# Reading a minibinder interface against a DUF86 protein

The target was a DUF86 domain-containing protein from Paraburkholderia, and the binder was a helical minibinder of 70 residues.

Target sequence: MKQTDQHIADCLERMLEAIARIEHYTEDMTGDTFRVDSLVQDAVIYNLGIVGRVASDVERNHPDFAATHAHVRWKHLHQTCDRIAHDYFSFDADLAWQWITRELPVLKEQLAQIRRPTS

Starting design: SMSKLEIFLDVARDFRYRLPIFRRYENGEDPELALYMNDDDEAELRRAGGTVLRMLGRVPPEHRAEIAAA

A model of the two together, with the target as the first chain:
Amino acid sequence: MKQTDQHIADCLERMLEAIARIEHYTEDMTGDTFRVDSLVQDAVIYNLGIVGRVASDVERNHPDFAATHAHVRWKHLHQTCDRIAHDYFSFDADLAWQWITRELPVLKEQLAQIRRPTS
Amino acid sequence: SMSKLEIFLDVARDFRYRLPIFRRYENGEDPELALYMNDDDEAELRRAGGTVLRMLGRVPPEHRAEIAAA
């Protein structure tokens, strides 16, 4: 595997692992229980920071790859993750919960499809 | 589901390899790796480290010896 292809694969795996952690931490919660659980909120903030940072790295360091898979919207993903995770004192738990339940499963499937070999 | 301790340990394990660099930045030291980090990388490191420290403060004191061993 070329070094560039390995770095992209590592980026995809890092994002998928962070997503899996978010899903696992929140799997038995509701929006109401999430809103009042500061530890889980911080765990989500931590992992959203990873997702956003890696998305920015992919767009910056692998622009042709990002363009080939533009449906992920790498820059928008980075900006959205930064907005949600930027500052704990401005953290909007309801916005984060809506994103986790509505958008994150779509992102997970998009990334998993890129990782799968085509035939 | 995961307990609060399990969640913290899962996050701390992920952050573990950045902890020495994070401590140097908190202390105002200029680590050799600063030559390879842009402002966005540094900002993310600070946010991640601050989040881990907040989570540690939420863990009940009776578990702190277990955390130190991990």

The starting design laid its first and third helices against a mostly helical face of the target. From helix 1, binder I7, D10 and V11 met target Y25, while D14, F15 and R18 hydrogen-bonded to target Y46. From helix 3, binder A48, T51 and V52 also touched that tyrosine, and M55 covered target L39, D42 and A43. Salt bridges lay around these contacts.

Every structure and outcome here reflects a model's prediction, and none was measured in a laboratory. Each candidate carried substitutions in the running best binder, initially the starting design, and was compared with it.

## 1. R18Y, D41L and E44R

Binder R18 hydrogen-bonded to target Y46 near the like-charged target R14. Binder D41 formed a salt bridge with target R53, which E44 also touched.

Think of this trio as neutral for predicted binding; the running best stayed. Y18 hydrogen-bonded to target R14, L41 rested against target R53, and R44 added a salt bridge to target D82. Gains and losses may have cancelled.

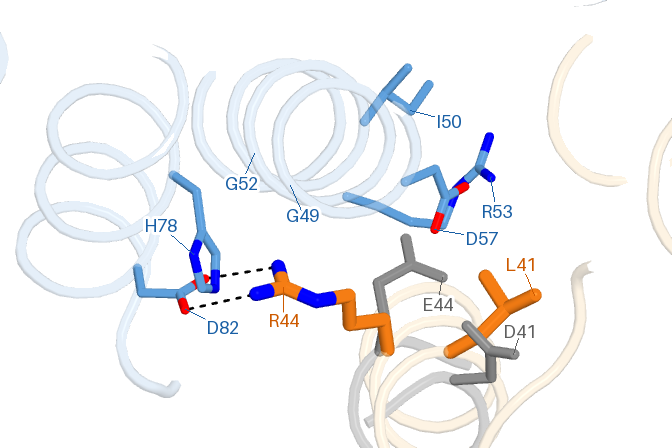
E44R and D41L near target R53, D57 and D82, with old side chains gray, new ones orange and target residues blue. Here and below, any dashes link polar atoms that lie close in one sampled model; the text follows the consensus of the predictions, so the two can differ.

## 2. I7W, D10Y and V11W

All three original residues touched target Y25. Binder I7 also reached target L39, and V11 reached target A43 and Y46.

Per the model, these substitutions probably lowered affinity sharply, and they were dropped. The binder could not be placed reliably. Three large aromatics plausibly overfilled a closely fitted surface, though no single one could be blamed.

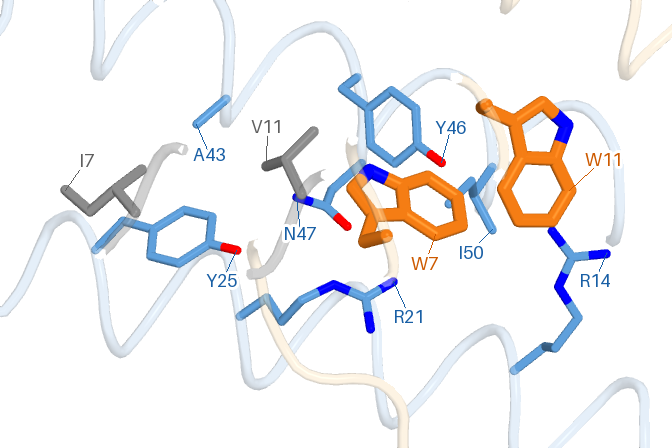
V11W and I7W laid onto the earlier design's pose, near target Y25, A43 and Y46.

## 3. A48P

Binder A48, in helix 3, lay against target Y46.

Once A48P was made, the predicted interaction was severely undermined, so alanine stayed. No dependable bound arrangement emerged. Proline lacks the backbone amide hydrogen that a helix needs, and probably distorted this one where it met the tyrosine.

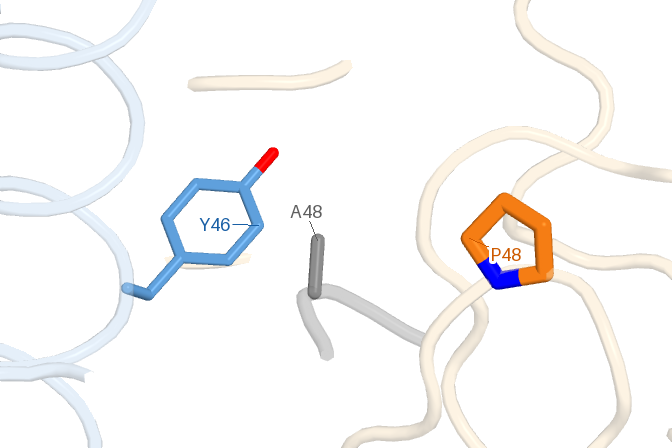
A48P laid onto the earlier design's pose, beside target Y46.

## 4. E44Y and R58E

Binder E44 touched target R53. Binder R58 lay against target S38 and L39, with a salt bridge to target D42 and a hydrogen bond to target Y88.

Think of this pair as an upgrade to predicted binding; it became the running best. Y44 spread across target G49, I50 and R53. E58 hydrogen-bonded to target S38, although it sat near the like-charged D42. Elsewhere, binder R18 met target R14 and binder E32 hydrogen-bonded to target Q3. Broader contact may have outweighed the lost salt bridge, but neither substitution was isolated.

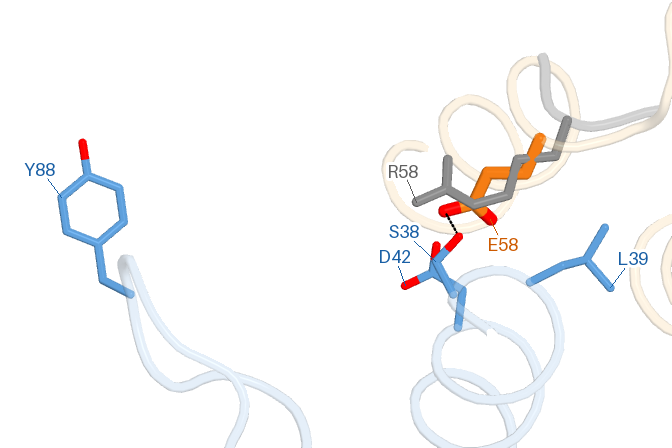
R58E among target S38, L39, D42 and Y88.

## 5. D14N and F15S

Binder D14 formed a salt bridge with target R21 and a hydrogen bond with target Y46. Binder F15 leaned on that tyrosine and bonded to it through its backbone.

The model suggested that affinity fell steeply, and the pair was discarded. The binder's position became uncertain. Removing both a charge and an aromatic ring probably dismantled much of the setting around target Y46.

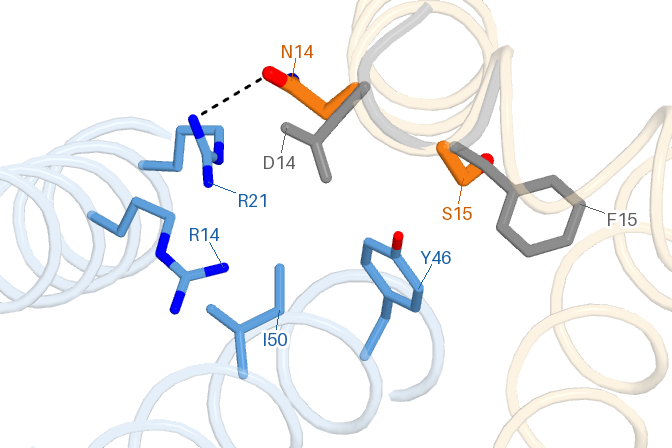
D14N and F15S near target R21 and Y46.

## 6. D41E and R54K

Binder D41 paired with target R53, and binder R54 with target D42.

With both substitutions made, the predicted interaction was preserved at about the level of the running best, which remained unchanged. Both salt bridges survived, although binder Y36 lost a backbone hydrogen bond to target N61. These flexible pairings apparently tolerated different side chains of the same charge.

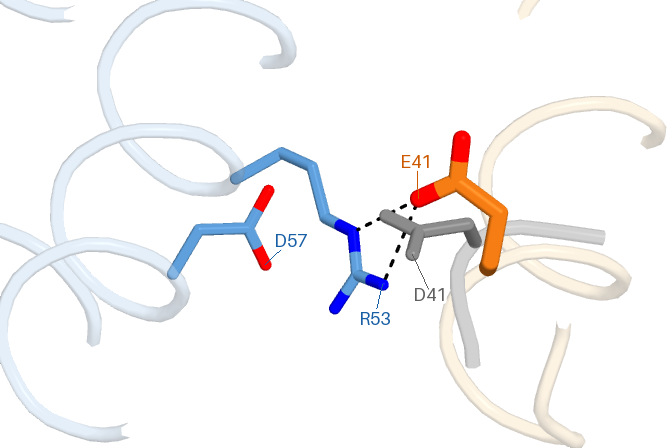
D41E beside target R53 and D57.

## 7. K4S

Binder K4 formed a salt bridge with target D37 and touched target L39.

Think of K4S as neutral for modelled binding; it was not adopted here. Serine kept the contact with target L39 and gave up the bridge. That charge pair probably contributed little, as is common where water competes for charged groups.

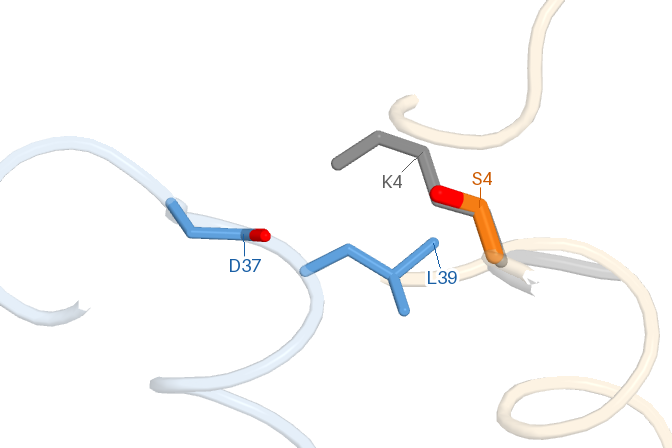
K4S near target D37 and L39.

## 8. V52F and E58H

Binder V52 touched target Y46, while E58 hydrogen-bonded to target S38 and lay against L39.

According to the model, affinity probably dropped a long way, and neither substitution was kept. F52 made no lasting target contact, and H58 retained its neighbours without the hydrogen bond. Binder R18 lost target R14, and binder E32 lost target Q3. The bulky phenylalanine may have shifted the helices, though the histidine could share responsibility.

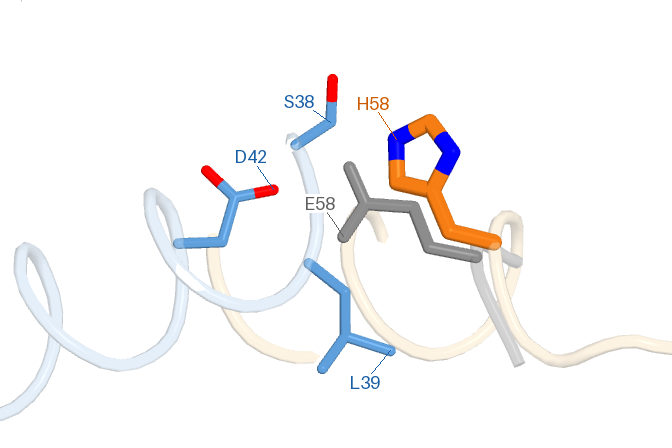
E58H beside target S38, L39 and D42.

## 9. R47L

Binder R47 rested against target H86 and hydrogen-bonded to it.

Once leucine took its place, the computed interaction was badly weakened, so arginine stayed. The model could no longer settle on a placement. Leucine is shorter and cannot hydrogen-bond through its side chain, which suggests that reach or polarity mattered here.

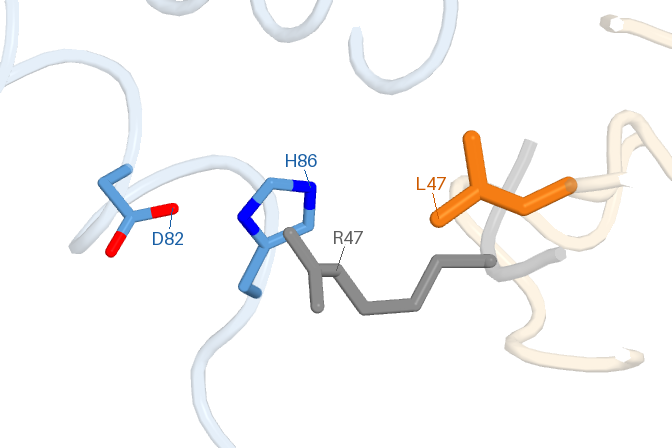
R47L laid onto the earlier design's pose, near target D82 and H86.

## 10. K4S, L19A and Y44E

Binder K4 still paired with target D37, L19 had no regular target partner, and Y44 covered target G49, I50 and R53.

Think of this set as a large upgrade to predicted binding; it became the running best. S4 touched target L39, A19 stayed off the interface, and the restored E44 met target G49 and R53. Binder D41 gained a salt bridge to target R60.

K4S alone had been neutral, pointing toward the other substitutions or their combination. Glutamate may have suited the nearby arginine better, and alanine may have changed the binder's internal packing, but the contacts did not settle this.

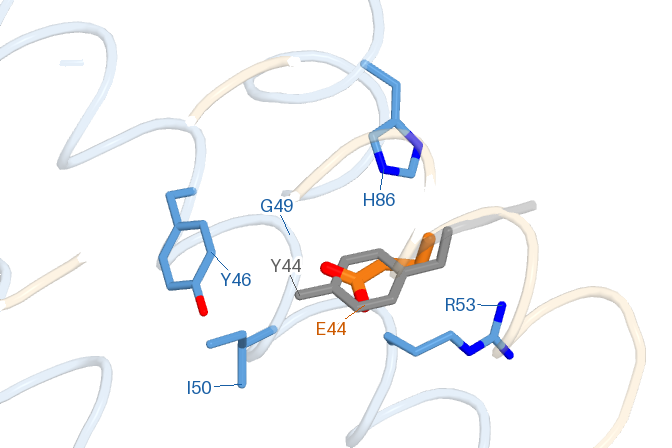
Y44E near target G49, I50 and R53.

## 11. M2I, Y36S and E58F

Binder M2 touched target H24 and Y25. Y36, in helix 2, lay against target H7 and N61, with backbone hydrogen bonds to target R60 and N61. Binder E58 hydrogen-bonded to target S38.

Per the model, affinity probably declined greatly, and the set was rejected. I2 reached only target Y25, S36 lost its hold on the target, and F58 kept contact without the hydrogen bond. Binder E32's bond to target Q3 and binder N38's contact with target R60 also disappeared. Losses at several edges likely added up.

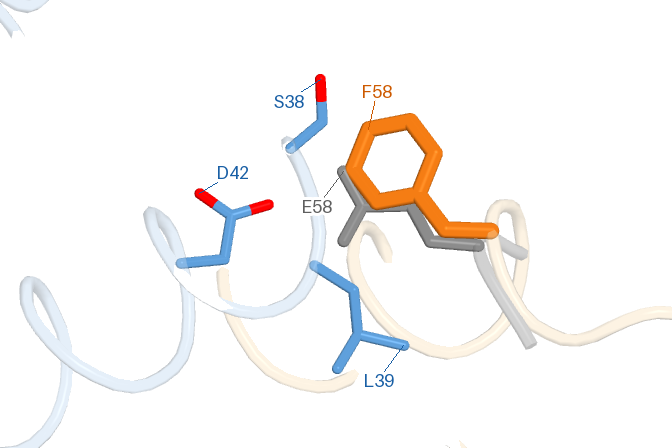
E58F beside target S38, L39 and D42.

## 12. V11I, F15N and M55E

Binder V11 sat among target Y25, A43 and Y46, F15 against target Y46, and M55 over target L39, D42 and A43.

With these substitutions in place, the predicted interaction was deeply undermined, and the running best stood. No trustworthy complex was obtained. Asparagine removed an aromatic surface, and glutamate would have brought negative charge into a largely nonpolar patch beside target D42. Either could have been costly.

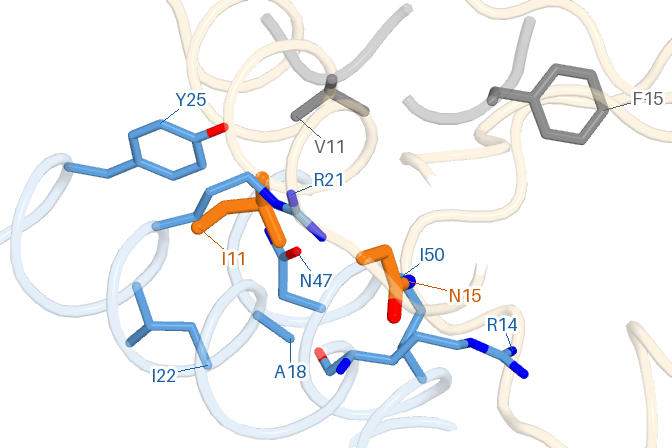
V11I and F15N laid onto the earlier design's pose, near target R21, Y25 and I50.

## 13. I7Q, D40N and D41A

Binder I7 lay against target Y25 and L39. Binder D40 grazed target R53, and D41 formed salt bridges with target R53 and R60.

Think of this group as a major downgrade to expected binding; it was not kept. The binding geometry became unclear. Candidate 1 had tolerated an uncharged residue at position 41, so suspicion fell on the polar glutamine in a hydrophobic site, or on losing both acids together.

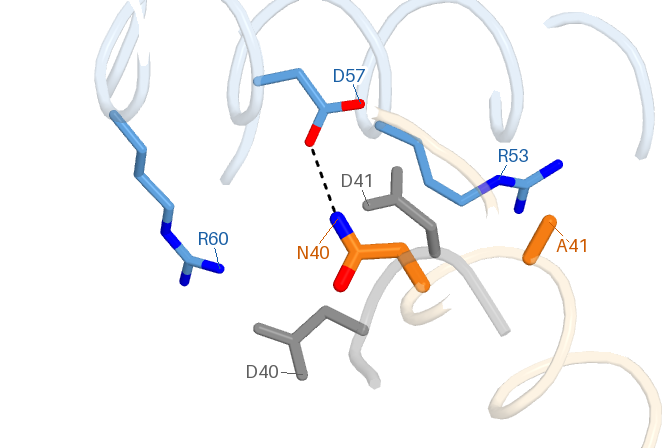
D41A and D40N near target R53, D57 and R60.

## 14. E32R, E44D and A48V

Binder E32 hydrogen-bonded to target Q3, E44 touched target G49 and R53, and A48 touched target Y46.

The model indicated much lower affinity, so all three were dropped. R32 lost regular target contact, D44 only brushed target R53 and H86, and V48 still met target Y46. Binder S1 gained a hydrogen bond to target D28, but binder R18 and Y36 lost theirs to target Y46 and N61. Branched valine may have pushed the binder out of place, although its effect was not separated.

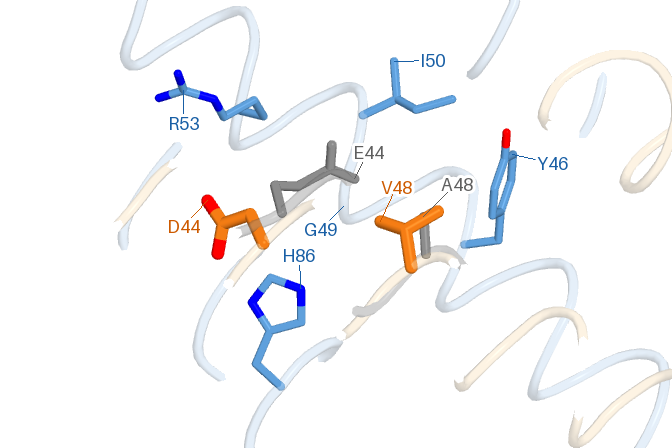
E44D and A48V near target Y46, G49 and R53.

## 15. V11I

Binder V11 occupied the patch formed by target Y25, A43 and Y46.

Once V11I was made, the modelled interaction was essentially preserved, and valine was retained. Isoleucine touched the same residues, so the site apparently had room for one more carbon. This pointed to F15N, M55E or both as the trouble in candidate 12.

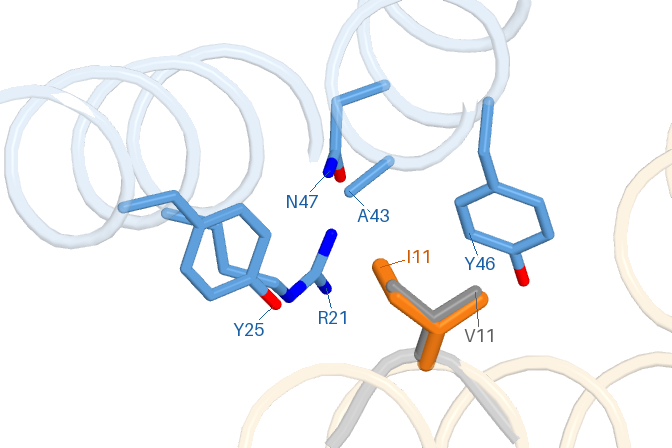
V11I among target Y25, A43 and Y46.

## 16. P20R

Binder P20 lay in helix 1, with no consistent target contact.

Think of P20R as an upgrade to predicted binding; it became the running best. R20 also stayed clear of the target. Binder Y36 gained contact with target H62, and binder N38 hydrogen-bonded to target R53. Meanwhile binder N38 and D41 lost target R60, and binder E44 lost target G49. The effect seemed indirect: removing a proline may have steadied helix 1 and adjusted the fit.

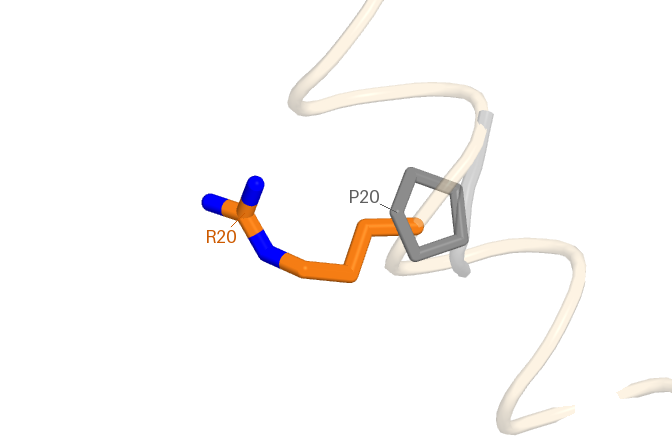
P20R, with no target residue close enough to be drawn.

## 17. S4M, N38W and M55W

Binder S4 touched target L39, the loop residue N38 hydrogen-bonded to target R53, and binder M55 covered target L39, D42 and A43.

Per the model, these substitutions probably cut affinity severely, and they were discarded. The binder had no convincing placement. All three added bulk, and rigid tryptophan may have failed to fit where flexible methionine had, though the causes could not be separated.

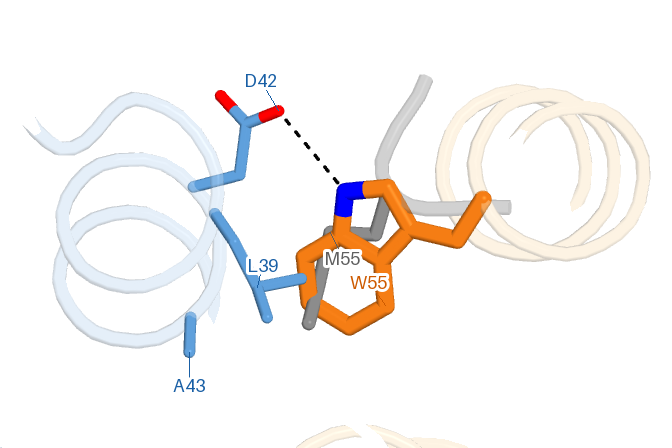
M55W beside target L39, D42 and A43.

## What this target wants

The overall best was candidate 16, carrying K4S, L19A, P20R and R58E relative to the start. Its interface was confidently modelled, and its predicted binding was far better than the starting design's.

Final design: SMSSLEIFLDVARDFRYRARIFRRYENGEDPELALYMNDDDEAELRRAGGTVLRMLGEVPPEHRAEIAAA

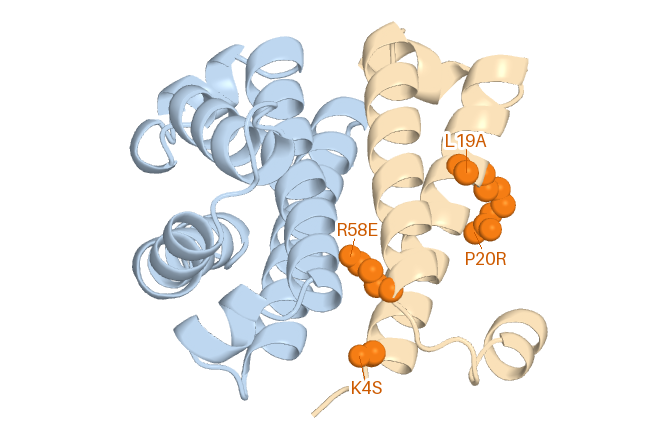
The final complex, with the target pale blue, the binder pale orange and side chains that differ from the start as orange spheres.

The predictions favor a close, largely nonpolar fit over target Y25, L39, A43 and Y46. That meant keeping binder I7, F15, A48, V52 and M55, with valine or isoleucine at position 11. Much of this evidence came from grouped substitutions, so it supports the patch more firmly than any one residue.

Around that patch, they favor an acid at binder position 14 facing target R21, arginine at 47 facing target H86, and arginine or lysine at 54 facing target D42. The better designs also had binder E58 bonded to target S38, with binder E32 and Y36 reaching target Q3 and N61. Binder positions 4, 41 and 44 appeared more forgiving, and the scaffold mattered too, since arginine outperformed proline at position 20 without touching the target.

The predictions argue against proline at binder position 48, leucine at 47, and combinations that crowd the central patch with large aromatics or replace its hydrophobic side chains with polar ones.